The target was a bacterial DUF721 domain-containing protein, with this sequence: MKSVSREIEAIVKGLGLYEKVRLYTLRRDFRGTIPPPLSDHLFPVSLTKGTLLVYVDSTQWLYEVRNHTEEIRKRLSAYGVRNVRFKLGRVYRKRERPVRHDRDKVEIPDSLRDYVDAEIKDPAVRDSILSAITASINRPRRP

The starting design was an 82-residue minibinder: DKEMLKLIKVLLKILKLLFDYTGDLDYVLNFLDFMKDIMDEYFEKAKKNKSNPELAKEIYEGFKEILKELRELLEEEEEENQ

Structure prediction before any mutation:
Amino acid sequence: MKSVSREIEAIVKGLGLYEKVRLYTLRRDFRGTIPPPLSDHLFPVSLTKGTLLVYVDSTQWLYEVRNHTEEIRKRLSAYGVRNVRFKLGRVYRKRERPVRHDRDKVEIPDSLRDYVDAEIKDPAVRDSILSAITASINRPRRP
Amino acid sequence: DKEMLKLIKVLLKILKLLFDYTGDLDYVLNFLDFMKDIMDEYFEKAKKNKSNPELAKEIYEGFKEILKELRELLEEEEEENQ
């Protein structure tokens, strides 16, 4: 691995991208890793410095997960989870995520547009990036 | 080269923000493909104009390796996460 690659990897790590990726793959695999009915009442919310925050949708299930904390932690360790915290919160199912399949919408979030406008001085590069974001949002299938 | 690294940092930050905004893997994977296309075009321009084309190539190849790694992590089975 070259020194330049190490610098790029440091940027990725500093942005928390590896943890974002691991959280996403953990969510994708969740029902296969934690069997129902327990998994039906849990939603992994964030993964930061090895700590996974998991929402539980009722106080009854919050008490129930205490009997399974160590097993859950061990099963999720492959995703970089070293500790698990449970809190009451909303549980989303992957199938029911409120995702619009509206391919005609071409709206870049304001925070994203502002970031690109602030950081990229070259208009051609900026327009190319903004077009790529728009295309990514409007094409729900992979390239 | 400092300009290429800055562009890479911006592209990676946009990827993170897209994760935060959408939570949708398909949009993130689509942007990964566009990131590669953006850097391919930038690298071809840099090859013609750079005084140090070998450094530009090292940055470009390093970026492509990172993109490949991120895509594989997003598409891999759980056991590959060590």
């Amino acid at each position: 691995m070259k020194s330049v690659s190490r610098e790029i990897e440091a940027i990725v790590k500093g942005l928390g991208l590896y943890e974002k990726v691991r959280l996403y793959t953990l969510r994708r695999d969740f029902r296969g890793t934690i069997p129902p009915p327990l998994s039906d009442h849990l939603f992994p919310v964030s993964l930061t410095k090895g700590t996974l925050l998991v929402y539980v949708d009722s106080t009854q299930w919050l008490y129930e997960v205490r009997n399974h904390t160590e097993e859950i932690r061990k099963r999720l360790s492959a995703y970089g989870v070293r500790n698990v915290r449970f809190k009451l919160g909303r549980v989303y199912r992957k199938r029911e995520r409120p995702v619009r399949h509206d391919r005609d919408k071409v709206e870049i979030p304001d925070s994203l547009r502002d970031y690109v406008d602030a950081e990229i001085k070259d208009p051609a590069v900026r327009d190319s990036i903004l077009s790529a974001i728009t295309a990514s949002i409007n094409r729900p299938r992979r390239p | 080269d400092k300009e290429m690294l800055k562009l890479i940092k911006v592209l990676l930050k946009i990827l993170k923000l897209l994760f935060d905004y959408t939570g949708d893997l398909d949009y993130v994977l689509n942007f990964l493909d566009f990131m590669k296309d953006i850097m391919d075009e930038y690298f071809e321009k840099a090859k013609k104009n750079k005084s140090n084309p070998e450094l530009a190539k090292e940055i470009y190849e390093g970026f492509k390796e990172i993109l490949k790694e991120l895509r594989e992590l997003l598409e891999e089975e759980e056991e590959e996460n060590q």

The site was mostly helical and had two parts. One ran from the target's V4 to R28, and the other from about P109 to I137, with an arginine-rich loop just beyond. Binder helix 1 lay between them and touched both, helix 2 mainly covered the target's I129 to I137, and helix 3 followed the N-terminal part. All structures and outcomes here are a model's predictions, plausible but never checked by experiment.

## Mutant 1

L5->M with E80->N was predicted to leave the stability of the complex about the same, and neither edit was kept. The binder's L5 had rested on target I8, and the longer methionine reached target E7 as well. Binder position 80, in the tail, made no lasting contact with either side chain.

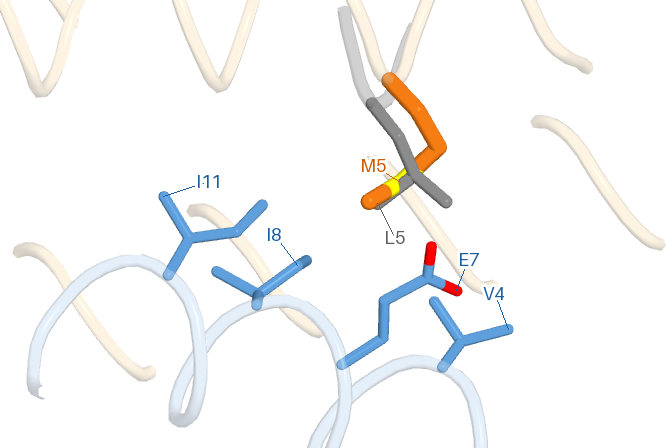
L5->M near target V4, E7, I8 and I11, with the old side chain in gray, the new one in orange and target residues in blue. In every panel, a dashed line is a polar contact in that particular model; some don't hold up in repeat predictions, and the text doesn't count them.

## Mutant 2

I66->R and E75->L had no appreciable predicted effect, so the starting design remained the working design. In helix 3, the arginine kept the isoleucine's packing against target I8 and E9, extended it to V12 and hydrogen-bonded to S5. Its aliphatic stem could plausibly stand in for a hydrophobic residue. Binder E75 had only grazed target R142, and the leucine found no steady partner.

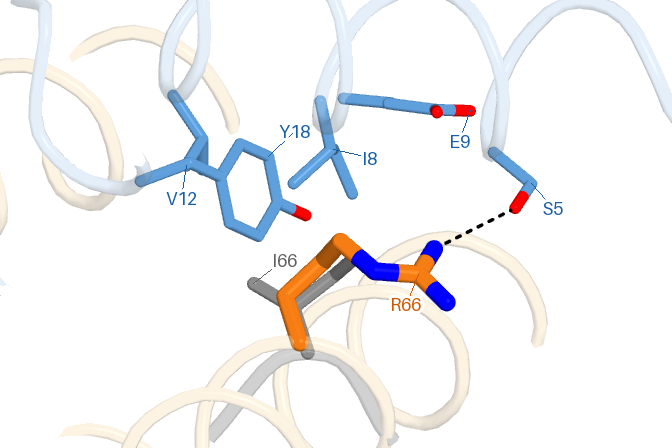
I66->R with target S5, I8, E9, V12 and Y18.

## Mutant 3

D33->I was predicted to be neutral and was dropped. Neither side chain at this helix 2 position held a contact with the target, so the added hydrophobic surface probably had nothing to bury against.

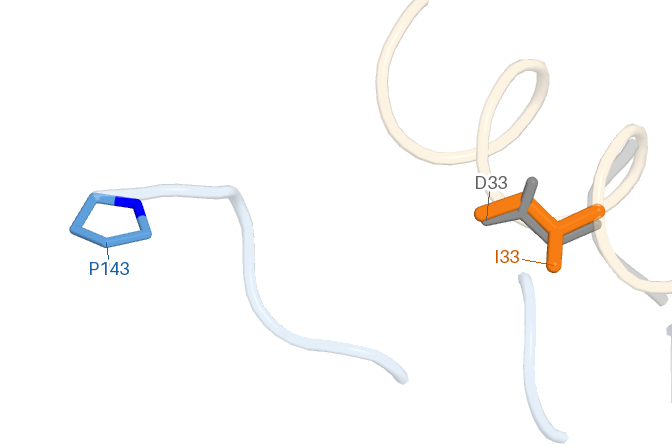
D33->I with target P143.

## Mutant 4

Together, K13->L, G23->W, G62->M and E76->W were predicted to destabilize the complex severely, and all were discarded. The mutant could not be placed reliably on the target. Beforehand, binder K13 had lain against target L15 and Y115, and binder E76 had made a backbone hydrogen bond with target R28. The two glycines had sat just within reach of the target, G23 by Y24 and G62 by S5 and I8. Large side chains there may have crowded the interface or strained the binder's fold, but no single edit could be blamed.

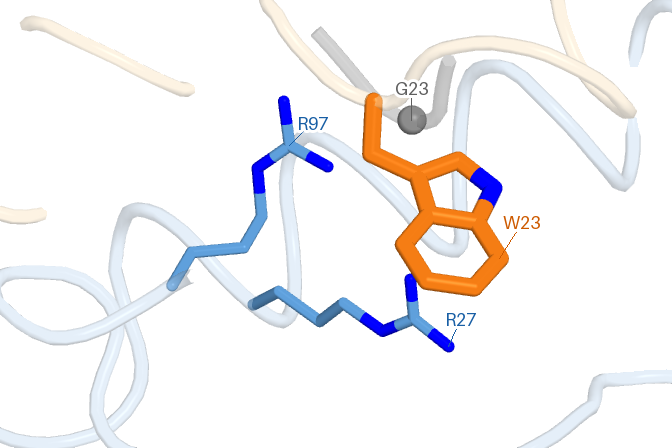
G23->W, overlaid on the working design's pose, with target R27 and R97.

## Mutant 5

F19->I, L25->P, L55->E and E58->K were predicted to stabilize the complex, and this mutant became the working design. Binder I19 kept the phenylalanine's contacts with target K20 and Y24 but gave up V21. Binder P25 still packed against target Y24, although the leucine's backbone hydrogen bond was gone. Positions 55 and 58 lost their marginal approach to target V4, while binder Y21 gained target I137.

More contacts disappeared than formed, so they did not readily explain the gain. Proline suits the first turn of a helix and may have steadied the start of helix 2, though the four edits shared the credit.

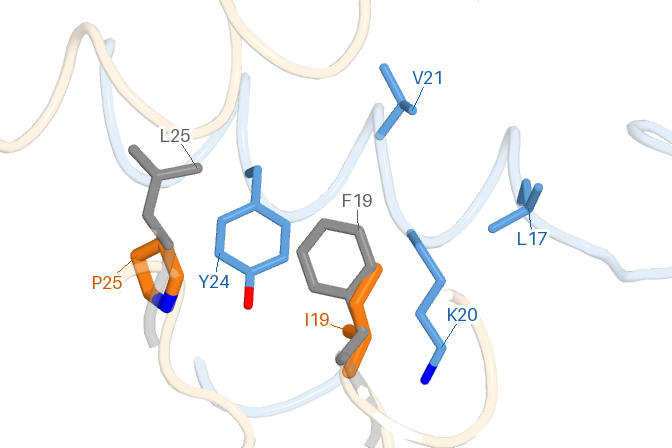
F19->I and L25->P with target L17, K20, V21 and Y24.

## Mutant 6

The model predicted that K13->N with L74->M would destabilize the complex, and the pair was not kept. Binder N13 still touched target L15 and Y115 and added a hydrogen bond to the tyrosine. Binder M74 spread from target Y24 to V21 and T25, with a backbone hydrogen bond to R28. These richer contacts did not account for the loss. One possible cost was asparagine's poor helix propensity in the middle of helix 1.

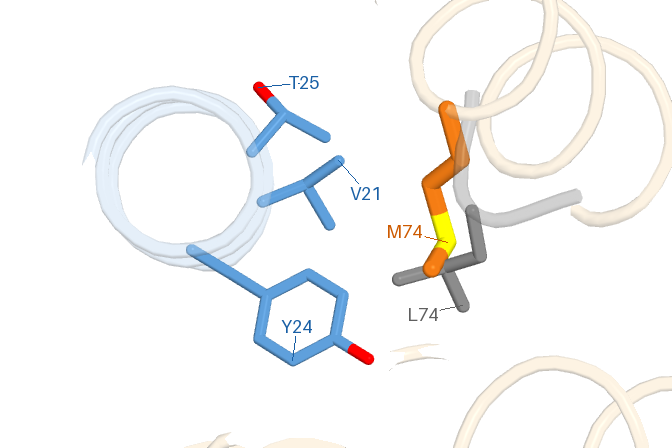
L74->M with target V21, Y24 and T25.

## Mutant 7

L7->W, K9->F, Y21->F and E77->Q were also predicted to destabilize the complex, leaving the working design unchanged. Binder W7 pressed on target I120 and V125, which the leucine had only brushed, and binder F9 met target I11 as the lysine had. Binder F21 kept target P109 but exchanged I137 for V106, and Q77 reached target Y79. Extra aromatic bulk on helix 1 may have fitted poorly, but the edits could not be separated.

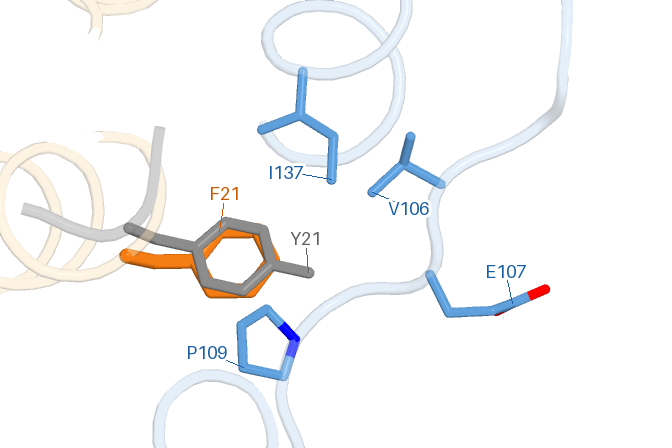
Y21->F with target V106, E107, P109 and I137.

## Mutant 8

A large destabilization was predicted for L5->K, P25->R, D26->L and F31->R, and none was carried forward. No dependable binding mode emerged. Binder F31 had covered target A132 and I133, a nonpolar patch where an arginine's charge would probably be costly. The mutant also replaced binder P25, which had packed on target Y24, and D26, which had a backbone hydrogen bond with target R139. Binder L5 had been only peripheral.

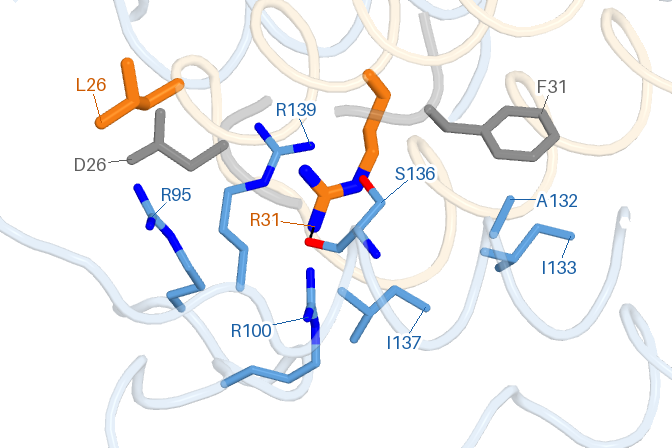
F31->R and D26->L with target R95, R100, A132, I133, S136, I137 and R139.

## Mutant 9

On its own, E77->S was predicted to stabilize the complex, and it joined the working design. The glutamate, just past helix 3, had no persistent partner, and the serine came only lightly against target R28, D29 and Y79. Such faint contacts explained little. A small neutral residue may simply have sat more easily near the target's acidic D29.

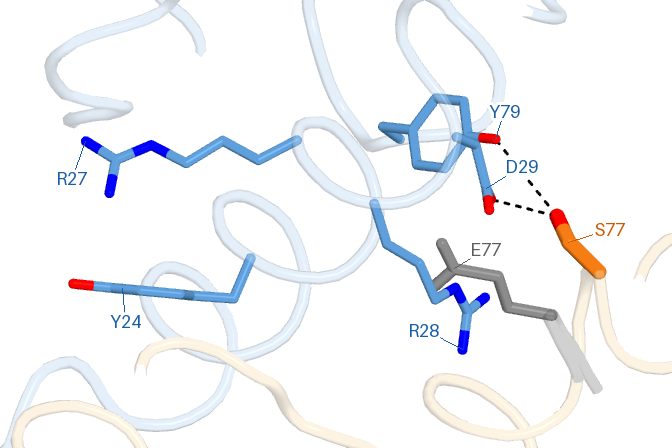
E77->S with target Y24, R27, R28, D29 and Y79.

## Mutant 10

K9->W, T22->Q, G23->D and K58->L were predicted to destabilize the complex strongly and were set aside. Binder W9 added target L15 to the existing I11 contact, Q22 remained marginal, and L58 settled onto target V4. Binder D23 formed salt bridges with target K94 and R97, and neighboring D24 formed one with target R141. Meanwhile binder D20 lost its packing on target K20, and binder Y21 left target V106 and I137. The end of helix 1 seemed to have rearranged, perhaps because the loop needed glycine's flexibility, although G23 was never changed alone.

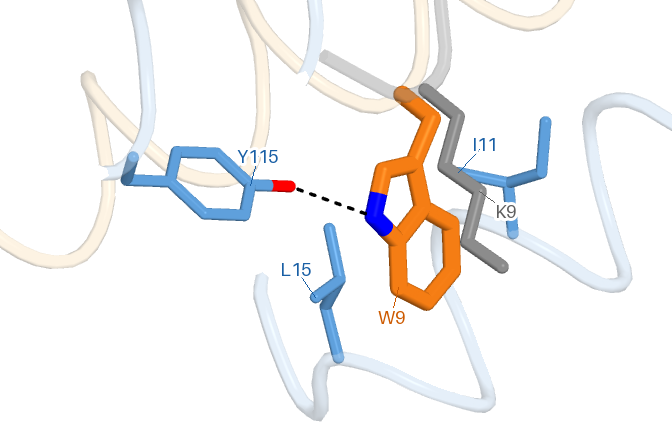
K9->W with target I11, L15 and Y115.

## Mutant 11

Predicted stability hardly moved with I14->T, Y27->D, F34->Y and K58->E, so the working design stood. Binder T14 kept target L112 and I133 but no longer reached Y115 or V116. Binder D27 traded the tyrosine's packing on target I137, R139 and P140 for contact with S136 and salt bridges to R139 and R141. Binder Y34 shifted from target S128 and I129 toward A135 while retaining A132, and E58 touched target M1 and V4. Gains and losses may have cancelled.

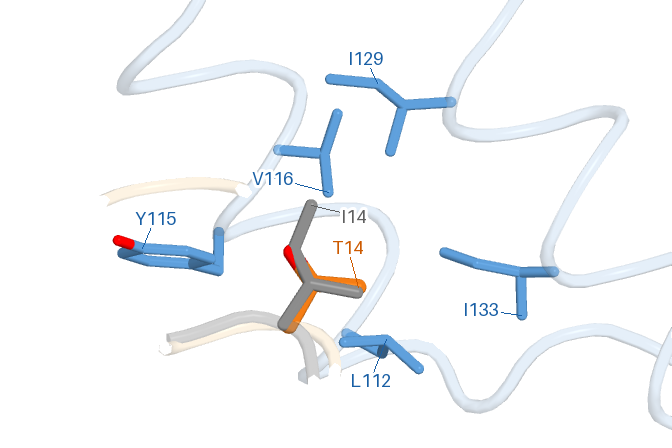
I14->T with target L112, Y115, V116, I129 and I133.

## Mutant 12

F31->L made essentially no difference to the predicted stability and was not adopted. Leucine covered target A132 and I133 as phenylalanine had, and also touched S136. This patch apparently needed a hydrophobic partner but not necessarily a ring. Binder Y21 lost target V106 and I137 here too, so that loss was not always damaging.

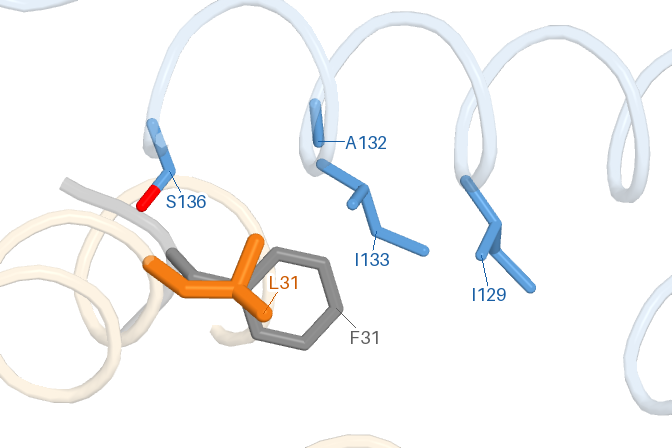
F31->L with target I129, A132, I133 and S136.

## Mutant 13

F34->L with I59->M was predicted to destabilize the complex markedly, and both were discarded. Binder F34 had spanned target S128, I129 and A132, whereas leucine reached only A132. Binder M59 stayed on target V4, and binder K13 lost target L15. A broad ring may have suited the shallow surface under position 34, consistent with tyrosine appearing there in a neutral mutant. The methionine could also have contributed.

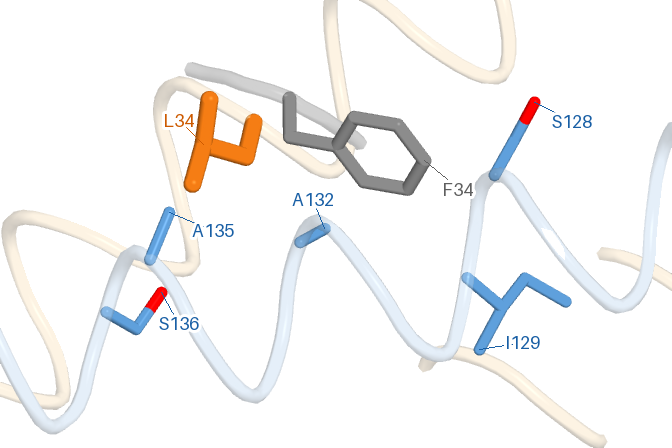
F34->L with target S128, I129, A132, A135 and S136.

## Mutant 14

K16->S and L17->M were predicted to stabilize the complex, and both entered the working design. Binder K16 had hydrogen-bonded to the backbone of target L15 but also lay against target K20, bringing like charges together. Serine removed that charge and hydrogen-bonded to K20 instead. Next door, binder M17 kept the leucine's contact with target L112 and extended to Y115. Relief of repulsion, better hydrophobic packing or both could explain the gain.

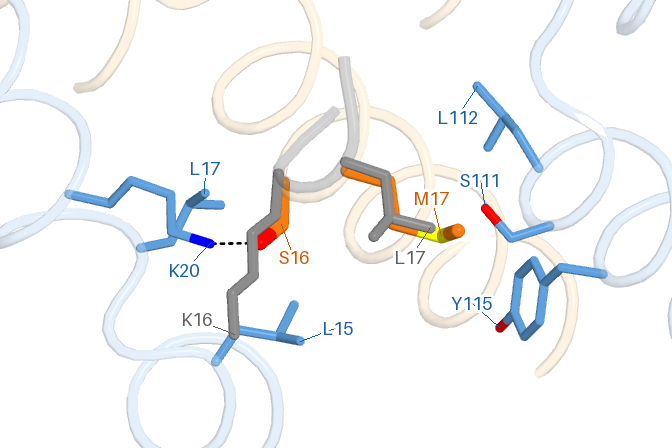
K16->S and L17->M with target L15, L17, K20, S111, L112 and Y115.

## Mutant 15

With L5->M and K9->R, the complex was predicted to be about as stable as before, and neither edit was retained. Binder M5 again touched target E7 and I8. Binder R9 kept the lysine's packing on target I11 and added a salt bridge to E7. That ion pair was probably exposed to water, where it would be worth little.

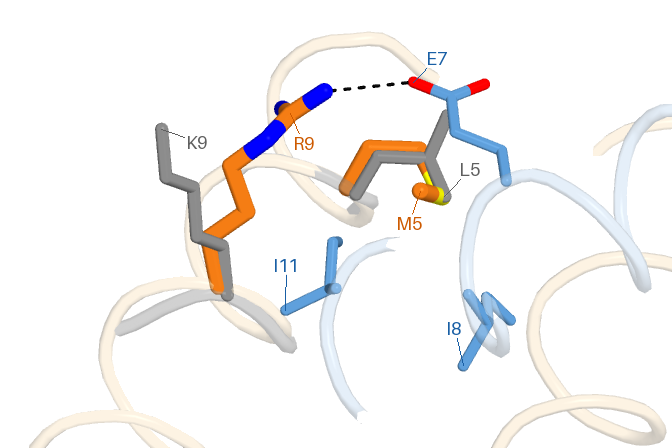
L5->M and K9->R with target E7, I8 and I11.

## Mutant 16

Y27->D, this time alone, was predicted to destabilize the complex, so the tyrosine stayed. The aspartate touched target S136 and formed a salt bridge with R139, but abandoned the ring's packing on I137, R139 and P140. Binder L18 also lost target L112 and I137. Charge pairing seemingly did not repay the lost nonpolar surface. In mutant 11, the accompanying edits or the different background may have masked this cost.

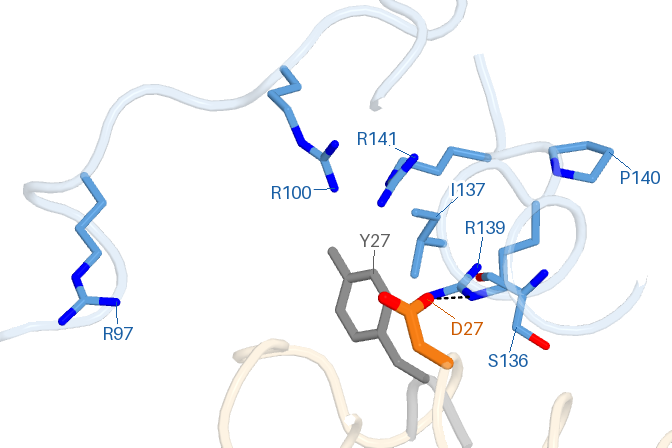
Y27->D with target R97, R100, S136, I137, R139, P140 and R141.

## Mutant 17

P25->H was predicted to destabilize the complex sharply and was not kept. The histidine packed against target Y24 and R28 and made hydrogen bonds with both, but lost the proline's contact with T25. Binder D26 lost its salt bridge to target R28, and binder Y27 its packing on target R139. The histidine may have disturbed its neighbors while giving up proline's rigidity. Because this edit stood alone, it was the clearest evidence favoring proline here.

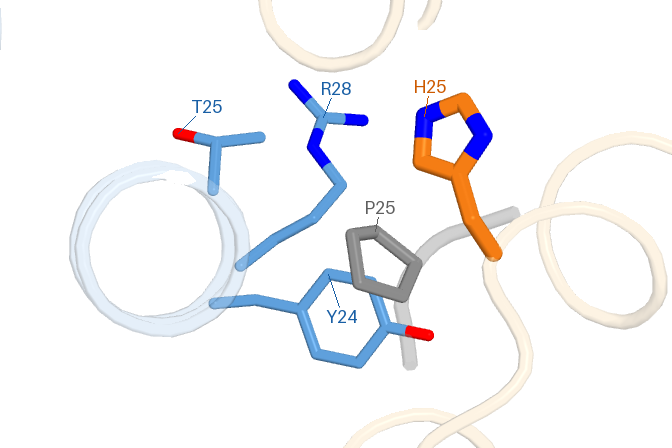
P25->H with target Y24, T25 and R28.

## What the target wants

The best design was mutant 14, which carried K16->S, L17->M, F19->I, L25->P, L55->E, E58->K and E77->S. It was predicted to form a far more stable complex than the starting design, with a confidently modelled interface.

Its sequence was: DKEMLKLIKVLLKILSMLIDYTGDPDYVLNFLDFMKDIMDEYFEKAKKNKSNPEEAKKIYEGFKEILKELRELLEESEEENQ

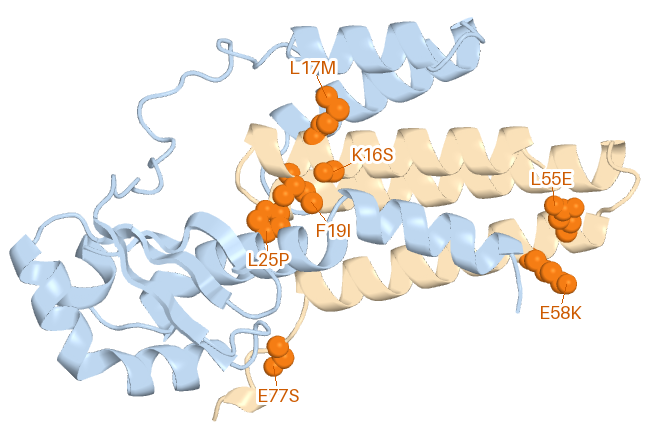
The whole final complex, with the target in pale blue, the binder in pale orange and side chains that differ from the start as orange spheres.

The predictions favored a largely hydrophobic interface. Binder V10, I14, M17 and L18 covered the target surface formed by L112, Y115, V116, I120, I133 and I137. Binder L12, L15, I19, I66, L70, L73 and L74 lined the target's N-terminal part, from I8 to Y24, although many of these were never varied. On helix 2, the preferred residues were proline at 25, tyrosine at 27, phenylalanine or leucine at 31, and probably an aromatic ring at 34.

Around the rim, the predictions favored a small neutral residue at binder position 77 and, alongside M17, serine at 16. Binder D20 supplied a complementary charge for target K20, and binder D26 did so for target R28 and R141.

The predictions argued against trading packing for a salt bridge at binder position 27. Less certainly, since the edits came in groups, they disfavored replacing binder G23, G62 or K13, putting a charge at 31, or placing large aromatics at 7 and 9. Extra polar contacts repeatedly failed to raise predicted stability, so they were a poor guide to a better design.